The target was a DUF1918 domain-containing protein from Actinomycetes.

Target sequence: MRVMTGAAAAPREWEDDVQAGPGGAMTDEVGVITGPLTLRTVEQEGDSVRFDVQYKDADEWYTLTGSPRPHHGDPDSLHRAALAAVRTGGGAQAPEGGGA

Starting nanobody (VHH), numbered sequentially along the chain: EVQLVESGGGLVQAGGSLRLFCAASGFTVSDYRTAWLRQAPGKRREWVADIFPDGTIYYADSVKDRFTISRDNAKNTVSLQMNSLKPEDTAIYFCARARDTDEFGYLPPGNPFGYWGQGTQVTVSS

Modelled complex:
Amino acid sequence: MRVMTGAAAAPREWEDDVQAGPGGAMTDEVGVITGPLTLRTVEQEGDSVRFDVQYKDADEWYTLTGSPRPHHGDPDSLHRAALAAVRTGGGAQAPEGGGA
Amino acid sequence: EVQLVESGGGLVQAGGSLRLFCAASGFTVSDYRTAWLRQAPGKRREWVADIFPDGTIYYADSVKDRFTISRDNAKNTVSLQMNSLKPEDTAIYFCARARDTDEFGYLPPGNPFGYWGQGTQVTVSS
Repeated sequence: MRVMTGAAAAPREWEDDVQAGPGGAMTDEVGVITGPLTLRTVEQEGDSVRFDVQYKDADEWYTLTGSPRPHHGDPDSLHRAALAAVRTGGGAQAPEGGGA
Repeated sequence: EVQLVESGGGLVQAGGSLRLFCAASGFTVSDYRTAWLRQAPGKRREWVADIFPDGTIYYADSVKDRFTISRDNAKNTVSLQMNSLKPEDTAIYFCARARDTDEFGYLPPGNPFGYWGQGTQVTVSS
């Protein structure tokens, strides 16, 4: 089995549980959600990631408001930033990539 | 039996206003988070605004400052005043009530809204 190109990698996902802080995480589909959540970060075309959230153990995924975001070559750091934002709460939205 | 019935939808020109109503029965509106959501053709349903039992109100950024949610406890209704309407506001608008929280105040796993109306169509022409 061979990797097809030297320039492109297969799309990756990150998934971690996170307790949403006070004020929760903002979603496009249902507004603020709180409590134990699962955050999933999915690589997409064009060097971006999509952030999905769900209530832990639920079937439905929601879009973290502000998703998708460019990752500027470091999608893992965006996943960790999203976890931190959700953990802080306050109607957390998708973090911006390291352009600040 | 919990029921939610939306009304007030219709056709309106861009820049116009509409007021939607959600008549609730089987529960007291001031006891539950109640929300307006909308679904445009070919798109996922999106949250618009909600009001919590303590009166806290949130709005989606796309409607903030144009839409106002309110609650009339005497009539057991929730309303959505929609001003400065845009073609992108065209959608079926649903009223929804949150599921009961657990003993710690958290929602059980799953969609936070457990009761839905049939929806009312809002069409904004350019």

All structures and effects on binding described here came from computational prediction, and none was measured in a laboratory.

The first candidate carried R33F, and its affinity for the target was predicted to fall. In the starting design, which served as the template, R33 in CDR1 hydrogen-bonded to the backbone of target V30 and V32. Arginine can donate hydrogen bonds to backbone carbonyls and a phenyl ring cannot, which probably explained the loss. The candidate had no reliable binding pose, so the contacts of F33 were unknown.

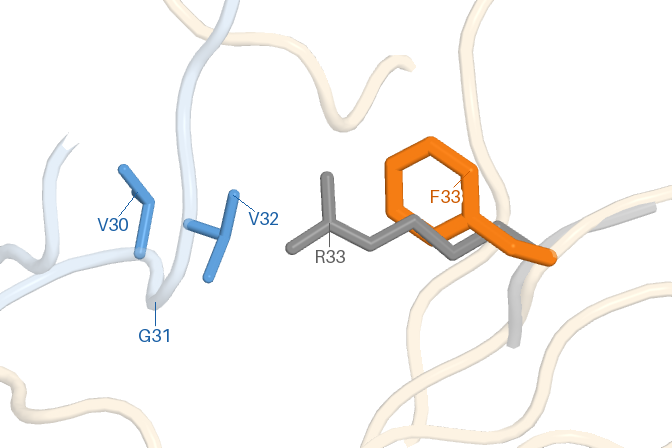
Binder R33F is overlaid on the template's pose, with the old side chain in gray, the new one in orange, and target V30, G31 and V32 in blue. These views use one predicted model apiece and draw its polar contacts as dashes; a bond that most other predictions lack is treated as absent in the text.

Applied to the template, R33G, N111S and P112Y disfavored predicted binding. In CDR3, N111 had only grazed target V30, E60 and Y62, whereas P112 had rested against V30, Y55 and Y62. The candidate could not be placed with confidence. Losing the arginine's hydrogen bonds may have been enough, although replacing a compact proline with a bulky tyrosine could also have hurt.

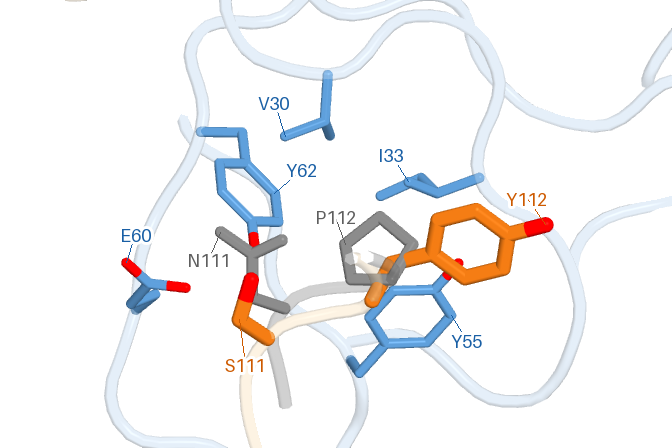
Binder P112Y and N111S are overlaid on the template's pose beside target V30, I33, Y55, E60 and Y62.

For the candidate with R33V and N111M, modelled binding deteriorated, and no dependable pose emerged. Valine had no side-chain donor to offer the backbone of target V30 and V32, while methionine replaced a small polar group near target E60 and Y62 with a longer, nonpolar one. Their effects could not be separated here.

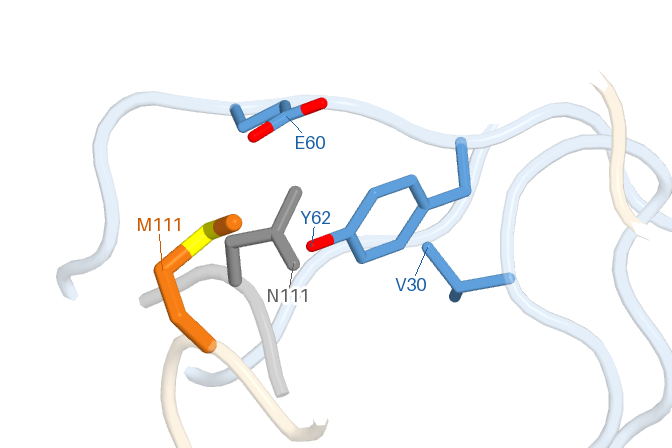
Binder N111M is shown with target V30, E60 and Y62.

Introduced alone, F113Q in CDR3 was a predicted setback for binding. The phenylalanine had lain against target V30, a hydrophobic side chain well suited to an aromatic partner. Flexible, polar glutamine presumably covered it less well, though the new complex was too uncertain to show this.

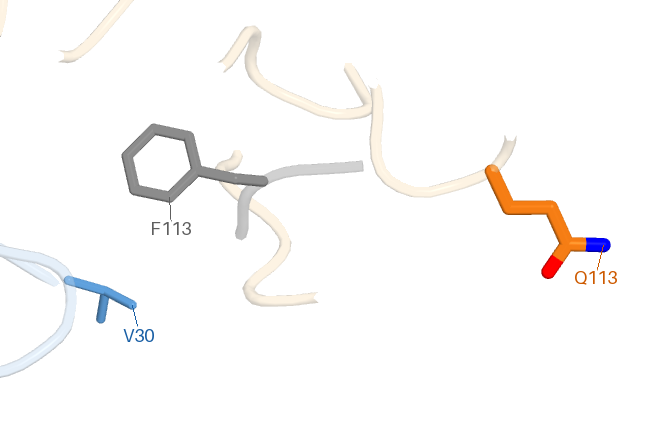
Binder F113Q is overlaid on the template's pose next to target V30.

Following G110L and N111W, the binder was expected to bind more weakly. Both CDR3 residues had made only light contact, G110 with target Y55, A58 and Y62, and N111 with V30, E60 and Y62. Light contact need not mean spare room, and the larger side chains may have crowded the target or distorted the loop. There was no trustworthy pose in which to check either idea.

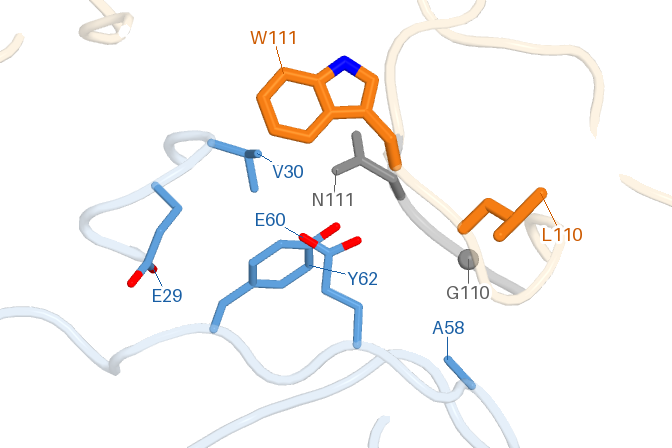
Binder N111W and G110L are shown with target E29, V30, A58, E60 and Y62.

L107F, in CDR3, appeared beneficial to binding in the prediction, and this candidate became the template. Leucine had brushed target Y55, and phenylalanine brushed both Y55 and T34. A flat ring may have suited the neighboring tyrosine better, but such faint contacts did not fully explain the gain.

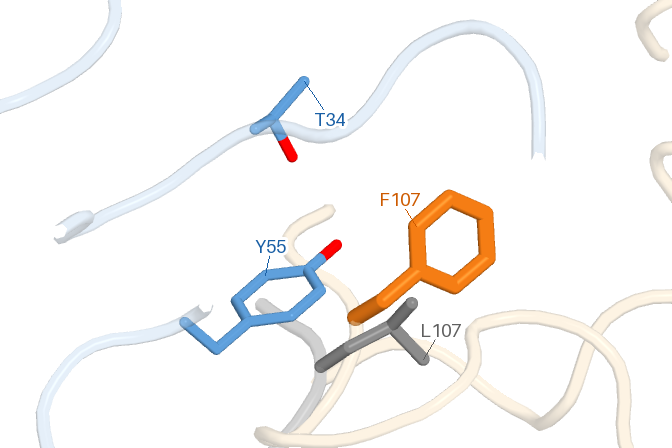
Binder L107F is shown with target T34 and Y55.

When the binder carried Y106M, G110Q and P112S, its predicted affinity fell sharply. In the new template, Y106 of CDR3 lay against target T34 and G35, G110 skimmed Y55, A58 and Y62, and P112 sat on V30. The candidate found no convincing pose. It had lost an aromatic ring along with a glycine and a proline, both strong influences on backbone shape, so packing and loop geometry may have suffered together.

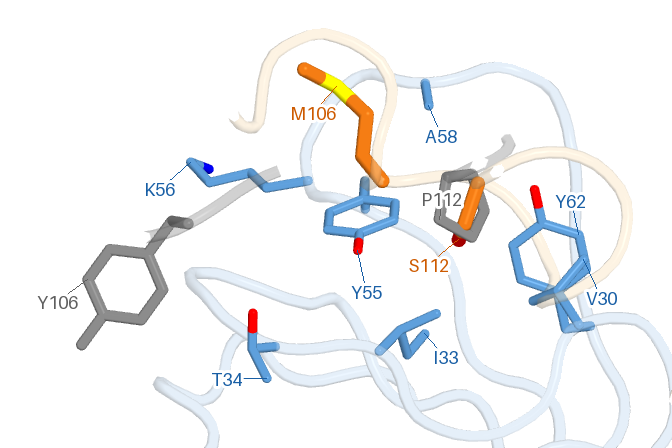
Binder Y106M and P112S are overlaid on the template's pose among target residues including V30, T34, Y55 and Y62.

Made together in the template, R33N, Y58G and N111Y strongly disfavored computed binding and left the pose unresolved. Asparagine was probably too short to reproduce the bonds from R33 to the target backbone. Glycine removed the CDR2 ring that had covered target M26 and V32, and tyrosine may have disturbed the hydrogen bond that the N111 backbone made to target Y62 in this template.

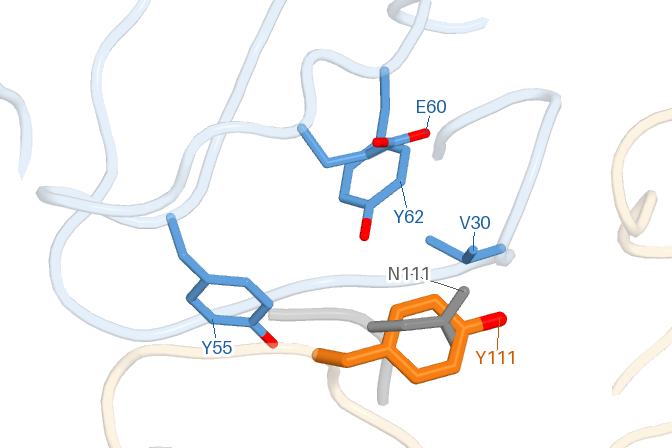
Binder N111Y is shown with target V30, Y55, E60 and Y62.

For the candidate with R33V alone, predicted binding deteriorated greatly, and the binder could not be reliably positioned. This separated the valine from its earlier partner, N111M, and showed that it was damaging by itself. As with phenylalanine, the likely cause was a side chain unable to hydrogen-bond to the backbone of target V30 and V32.

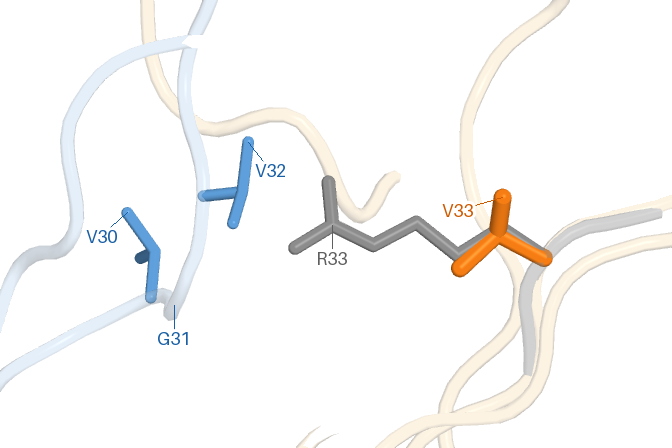
Binder R33V is overlaid on the template's pose beside target V30, G31 and V32.

Introduced into CDR3, Y106L, P109G and F113V were a major setback for modelled binding. Smaller aliphatic groups replaced the rings of Y106, which had met target T34 and G35, and F113, which had met V30. P109 had merely grazed target Y55. Reduced packing was a plausible cause, although no credible pose was available to support it.

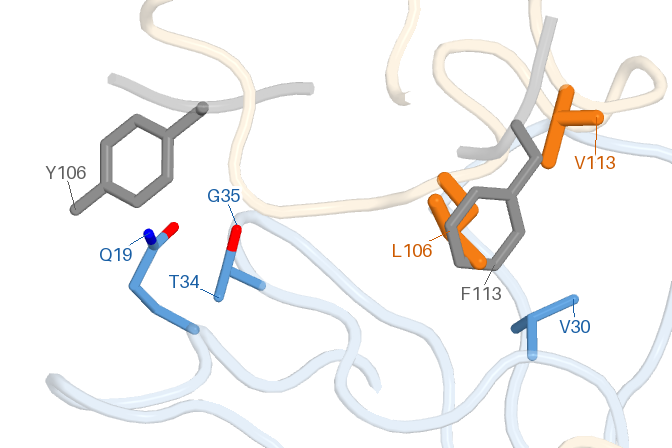
Binder Y106L and F113V are overlaid on the template's pose with target Q19, V30, T34 and G35.

After Y106N and P112M, the binder was predicted to hold the target more weakly, and its placement was uncertain. Asparagine offered less surface than tyrosine to target T34 and G35. Methionine kept a nonpolar group available for target V30 but lacked the proline ring that may have braced the loop.

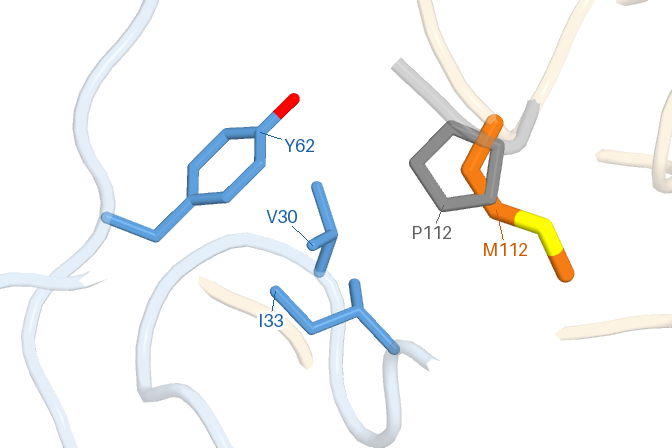
Binder P112M is overlaid on the template's pose near target V30, I33 and Y62.

Y106G, G110E and F113L appeared highly detrimental to predicted binding. The rings facing target T34, G35 and V30 were again removed, and a glutamate was added near the target's acidic stretch of D57, D59 and E60. Lost packing and charge repulsion were both possible, but the new contacts could not be established.

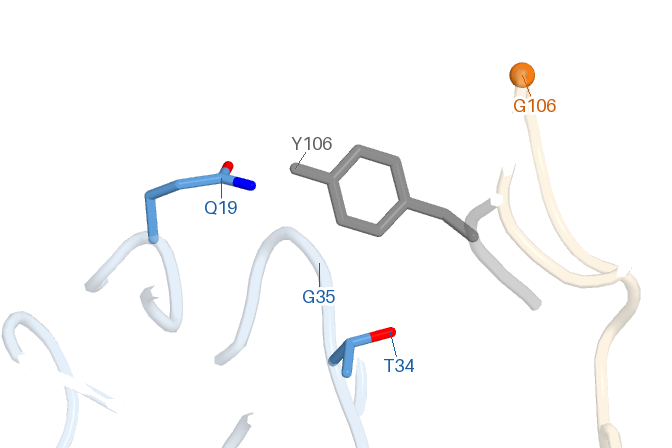
Binder Y106G is overlaid on the template's pose with target Q19, T34 and G35.

With R33E in the binder, computed affinity dropped steeply, and no clear pose remained. A carboxylate accepts hydrogen bonds, so it could hardly replace arginine as a donor to the backbone of target V30 and V32. Reversing the charge near an acidic target loop may have added to the cost, though neutral replacements had also fared poorly.

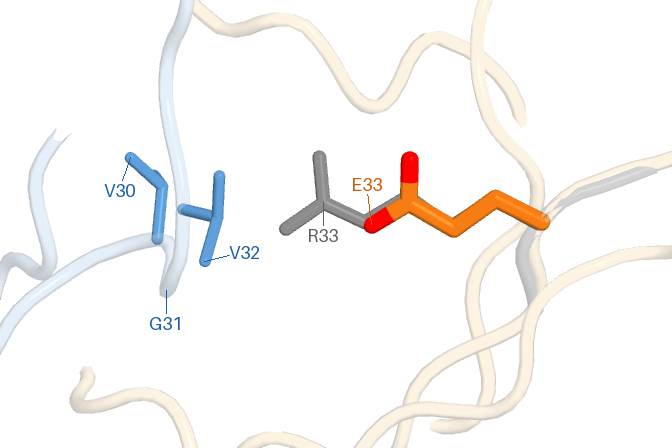
Binder R33E is overlaid on the template's pose beside target V30, G31 and V32.

Applied to the template, R33D, Y58E and P108E heavily disfavored binding in the model. Acidic side chains replaced the arginine bonded to the target backbone, the tyrosine resting on target M26 and V32, and a CDR3 proline lightly touching target Y55. The complex was too doubtful to interpret, but earlier single substitutions suggested that losing R33 could have accounted for much of the decline.

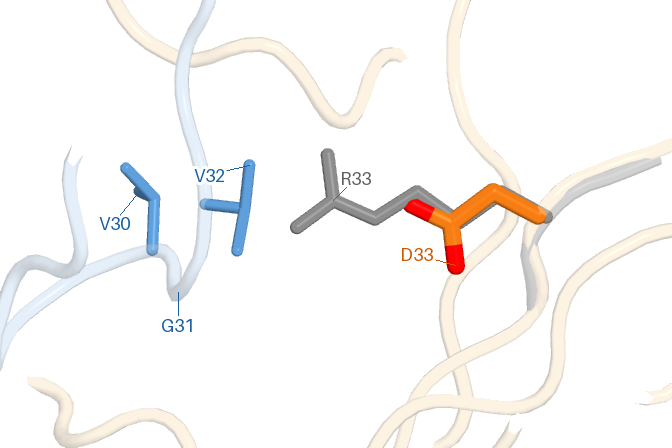
Binder R33D is overlaid on the template's pose beside target V30, G31 and V32.

For the candidate with F104D and P109G in CDR3, predicted binding improved, and both substitutions joined the template. Position 104 had no consistent target contact before or after, and glycine gave up the proline's slight touch on target Y55. Elsewhere, the backbone of binder G110 gained a hydrogen bond to target Y62, while Y106 lost its packing against target G35. The benefit may therefore have come from a resettling of the loop, with neither substitution isolated as the cause. P109G had also been part of an earlier losing combination, a reminder that a group's outcome need not apply to each member.

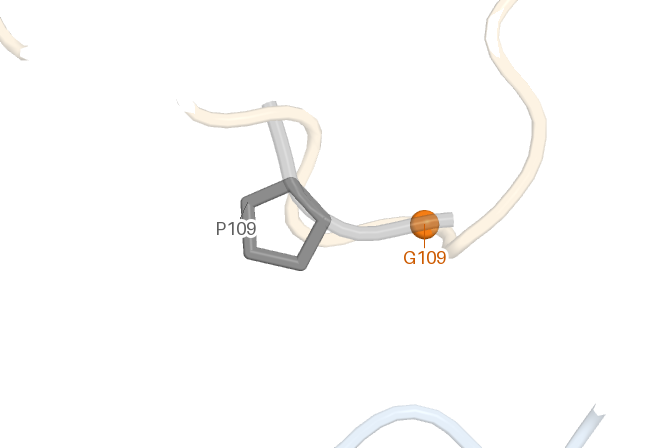
Binder P109G is shown with the old binder overlaid on the new pose and no target residue near enough to draw.

Introduced into this template, R99H, N111G and F113Y were a predicted improvement for binding and were carried forward. Position 99 in CDR3 made no lasting target contact with either side chain. N111 had by now only skimmed target V30 and Y62, whereas G111 hydrogen-bonded to Y62 through its backbone, replacing the bond from G110. Y113 kept the packing against target V30 and added a hydrogen bond to that residue's backbone. Unlike the glutamine tried earlier, tyrosine supplied a polar group while preserving the ring, which plausibly helped, though its share of the gain was unknown.

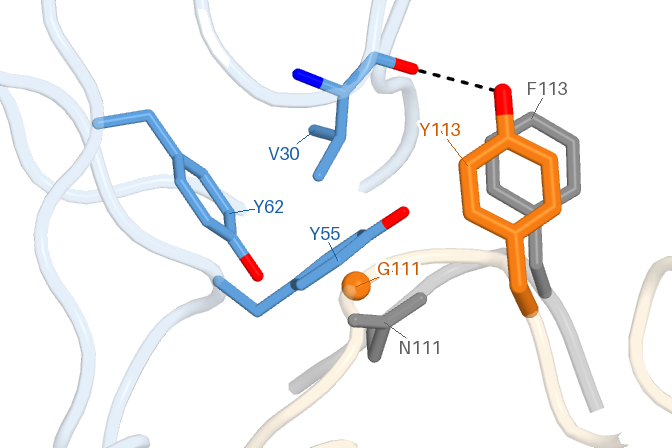
Binder N111G and F113Y are shown with target V30, Y55 and Y62.

Following Y106F, F107T and G111F, the binder was expected to bind far more weakly, and the template was kept. The pose shifted. Y106 had been resting on target A58, but F106 had no steady partner, and F111 lay against target V30 instead of hydrogen-bonding to Y62. T107 pressed on target Y55, which F107 had only brushed, and P112 also gained packing there. These new contacts apparently did not compensate for those lost, and a large residue at position 111 may have forced the loop out of place.

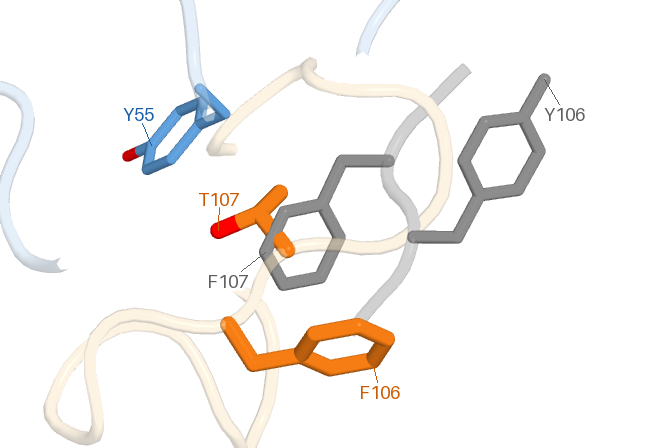
Binder Y106F and F107T are shown near target Y55, with the old binder overlaid on the new pose.

The binder substitutions T34M in CDR1 and D100T and E103P in CDR3 appeared beneficial to modelled binding and were retained. None of the old residues had touched the target consistently, and among the new ones only P103 reached it, grazing target T34. The clearer changes lay further along CDR3: the G105 backbone hydrogen-bonded to target T34, Y106 hydrogen-bonded to the backbone of target K56, and P108 settled against target A58. Proline may have steadied a useful loop shape, and shedding negative charge may have suited this acidic target, but neither idea was tested separately.

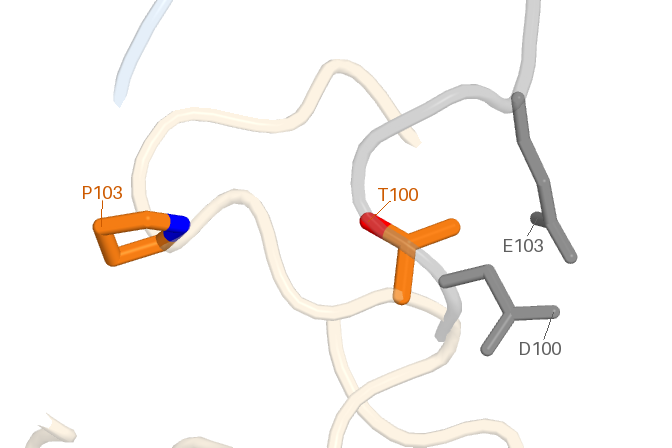
Binder E103P and D100T are shown with the old binder overlaid on the new pose and no target residue near enough to draw.

That candidate was the best design overall, combining T34M, R99H, D100T, E103P, F104D, L107F, P109G, N111G and F113Y. It was predicted to bind far better than the starting nanobody, with moderate confidence in its modelled interface.

Final sequence: EVQLVESGGGLVQAGGSLRLFCAASGFTVSDYRMAWLRQAPGKRREWVADIFPDGTIYYADSVKDRFTISRDNAKNTVSLQMNSLKPEDTAIYFCARAHTTDPDGYFPGGGPYGYWGQGTQVTVSS

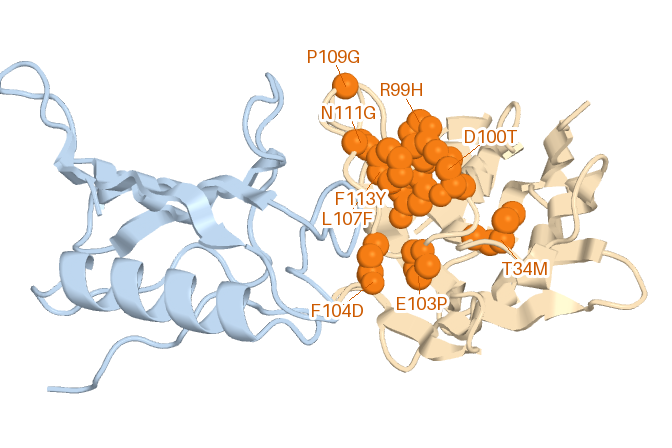
The whole final complex is shown with the target in pale blue, the binder in pale orange, and side chains that differ from the start as orange spheres.

Taken together, the predictions favored a binder that gripped the target loop from M26 to T34 through backbone hydrogen bonds and nonpolar packing. Arginine at binder position 33 was the clearest preference, since every candidate that replaced it lost ground. Position 113 favored an aromatic ring against target V30, with tyrosine adding a hydrogen bond, and P112 lay alongside on target V30 and I33. In CDR2, F52 and Y58 covered target V32 and M26, respectively. In the framework, W47 rested on target M26, V30 and G31 and paired its backbone with D28 and E29, while R44 formed salt bridges with target E29 and E60. R44, W47 and F52 were never varied, so their importance rested on modelled contacts alone.

Around target Y55 to Y62, the predictions favored aromatic residues at binder positions 106 and 107, proline at 108 and glycines from 109 to 111, although only F107 was supported by a single substitution. They argued against bulky residues at 110 and 111, against replacing P112, against removing the rings at 58, 106 and 113, and above all against giving up R33. Apart from those at 33 and 113, these warnings came from combined substitutions. The predicted gains came from keeping the main contacts intact while adjusting the residues around them, mostly in CDR3.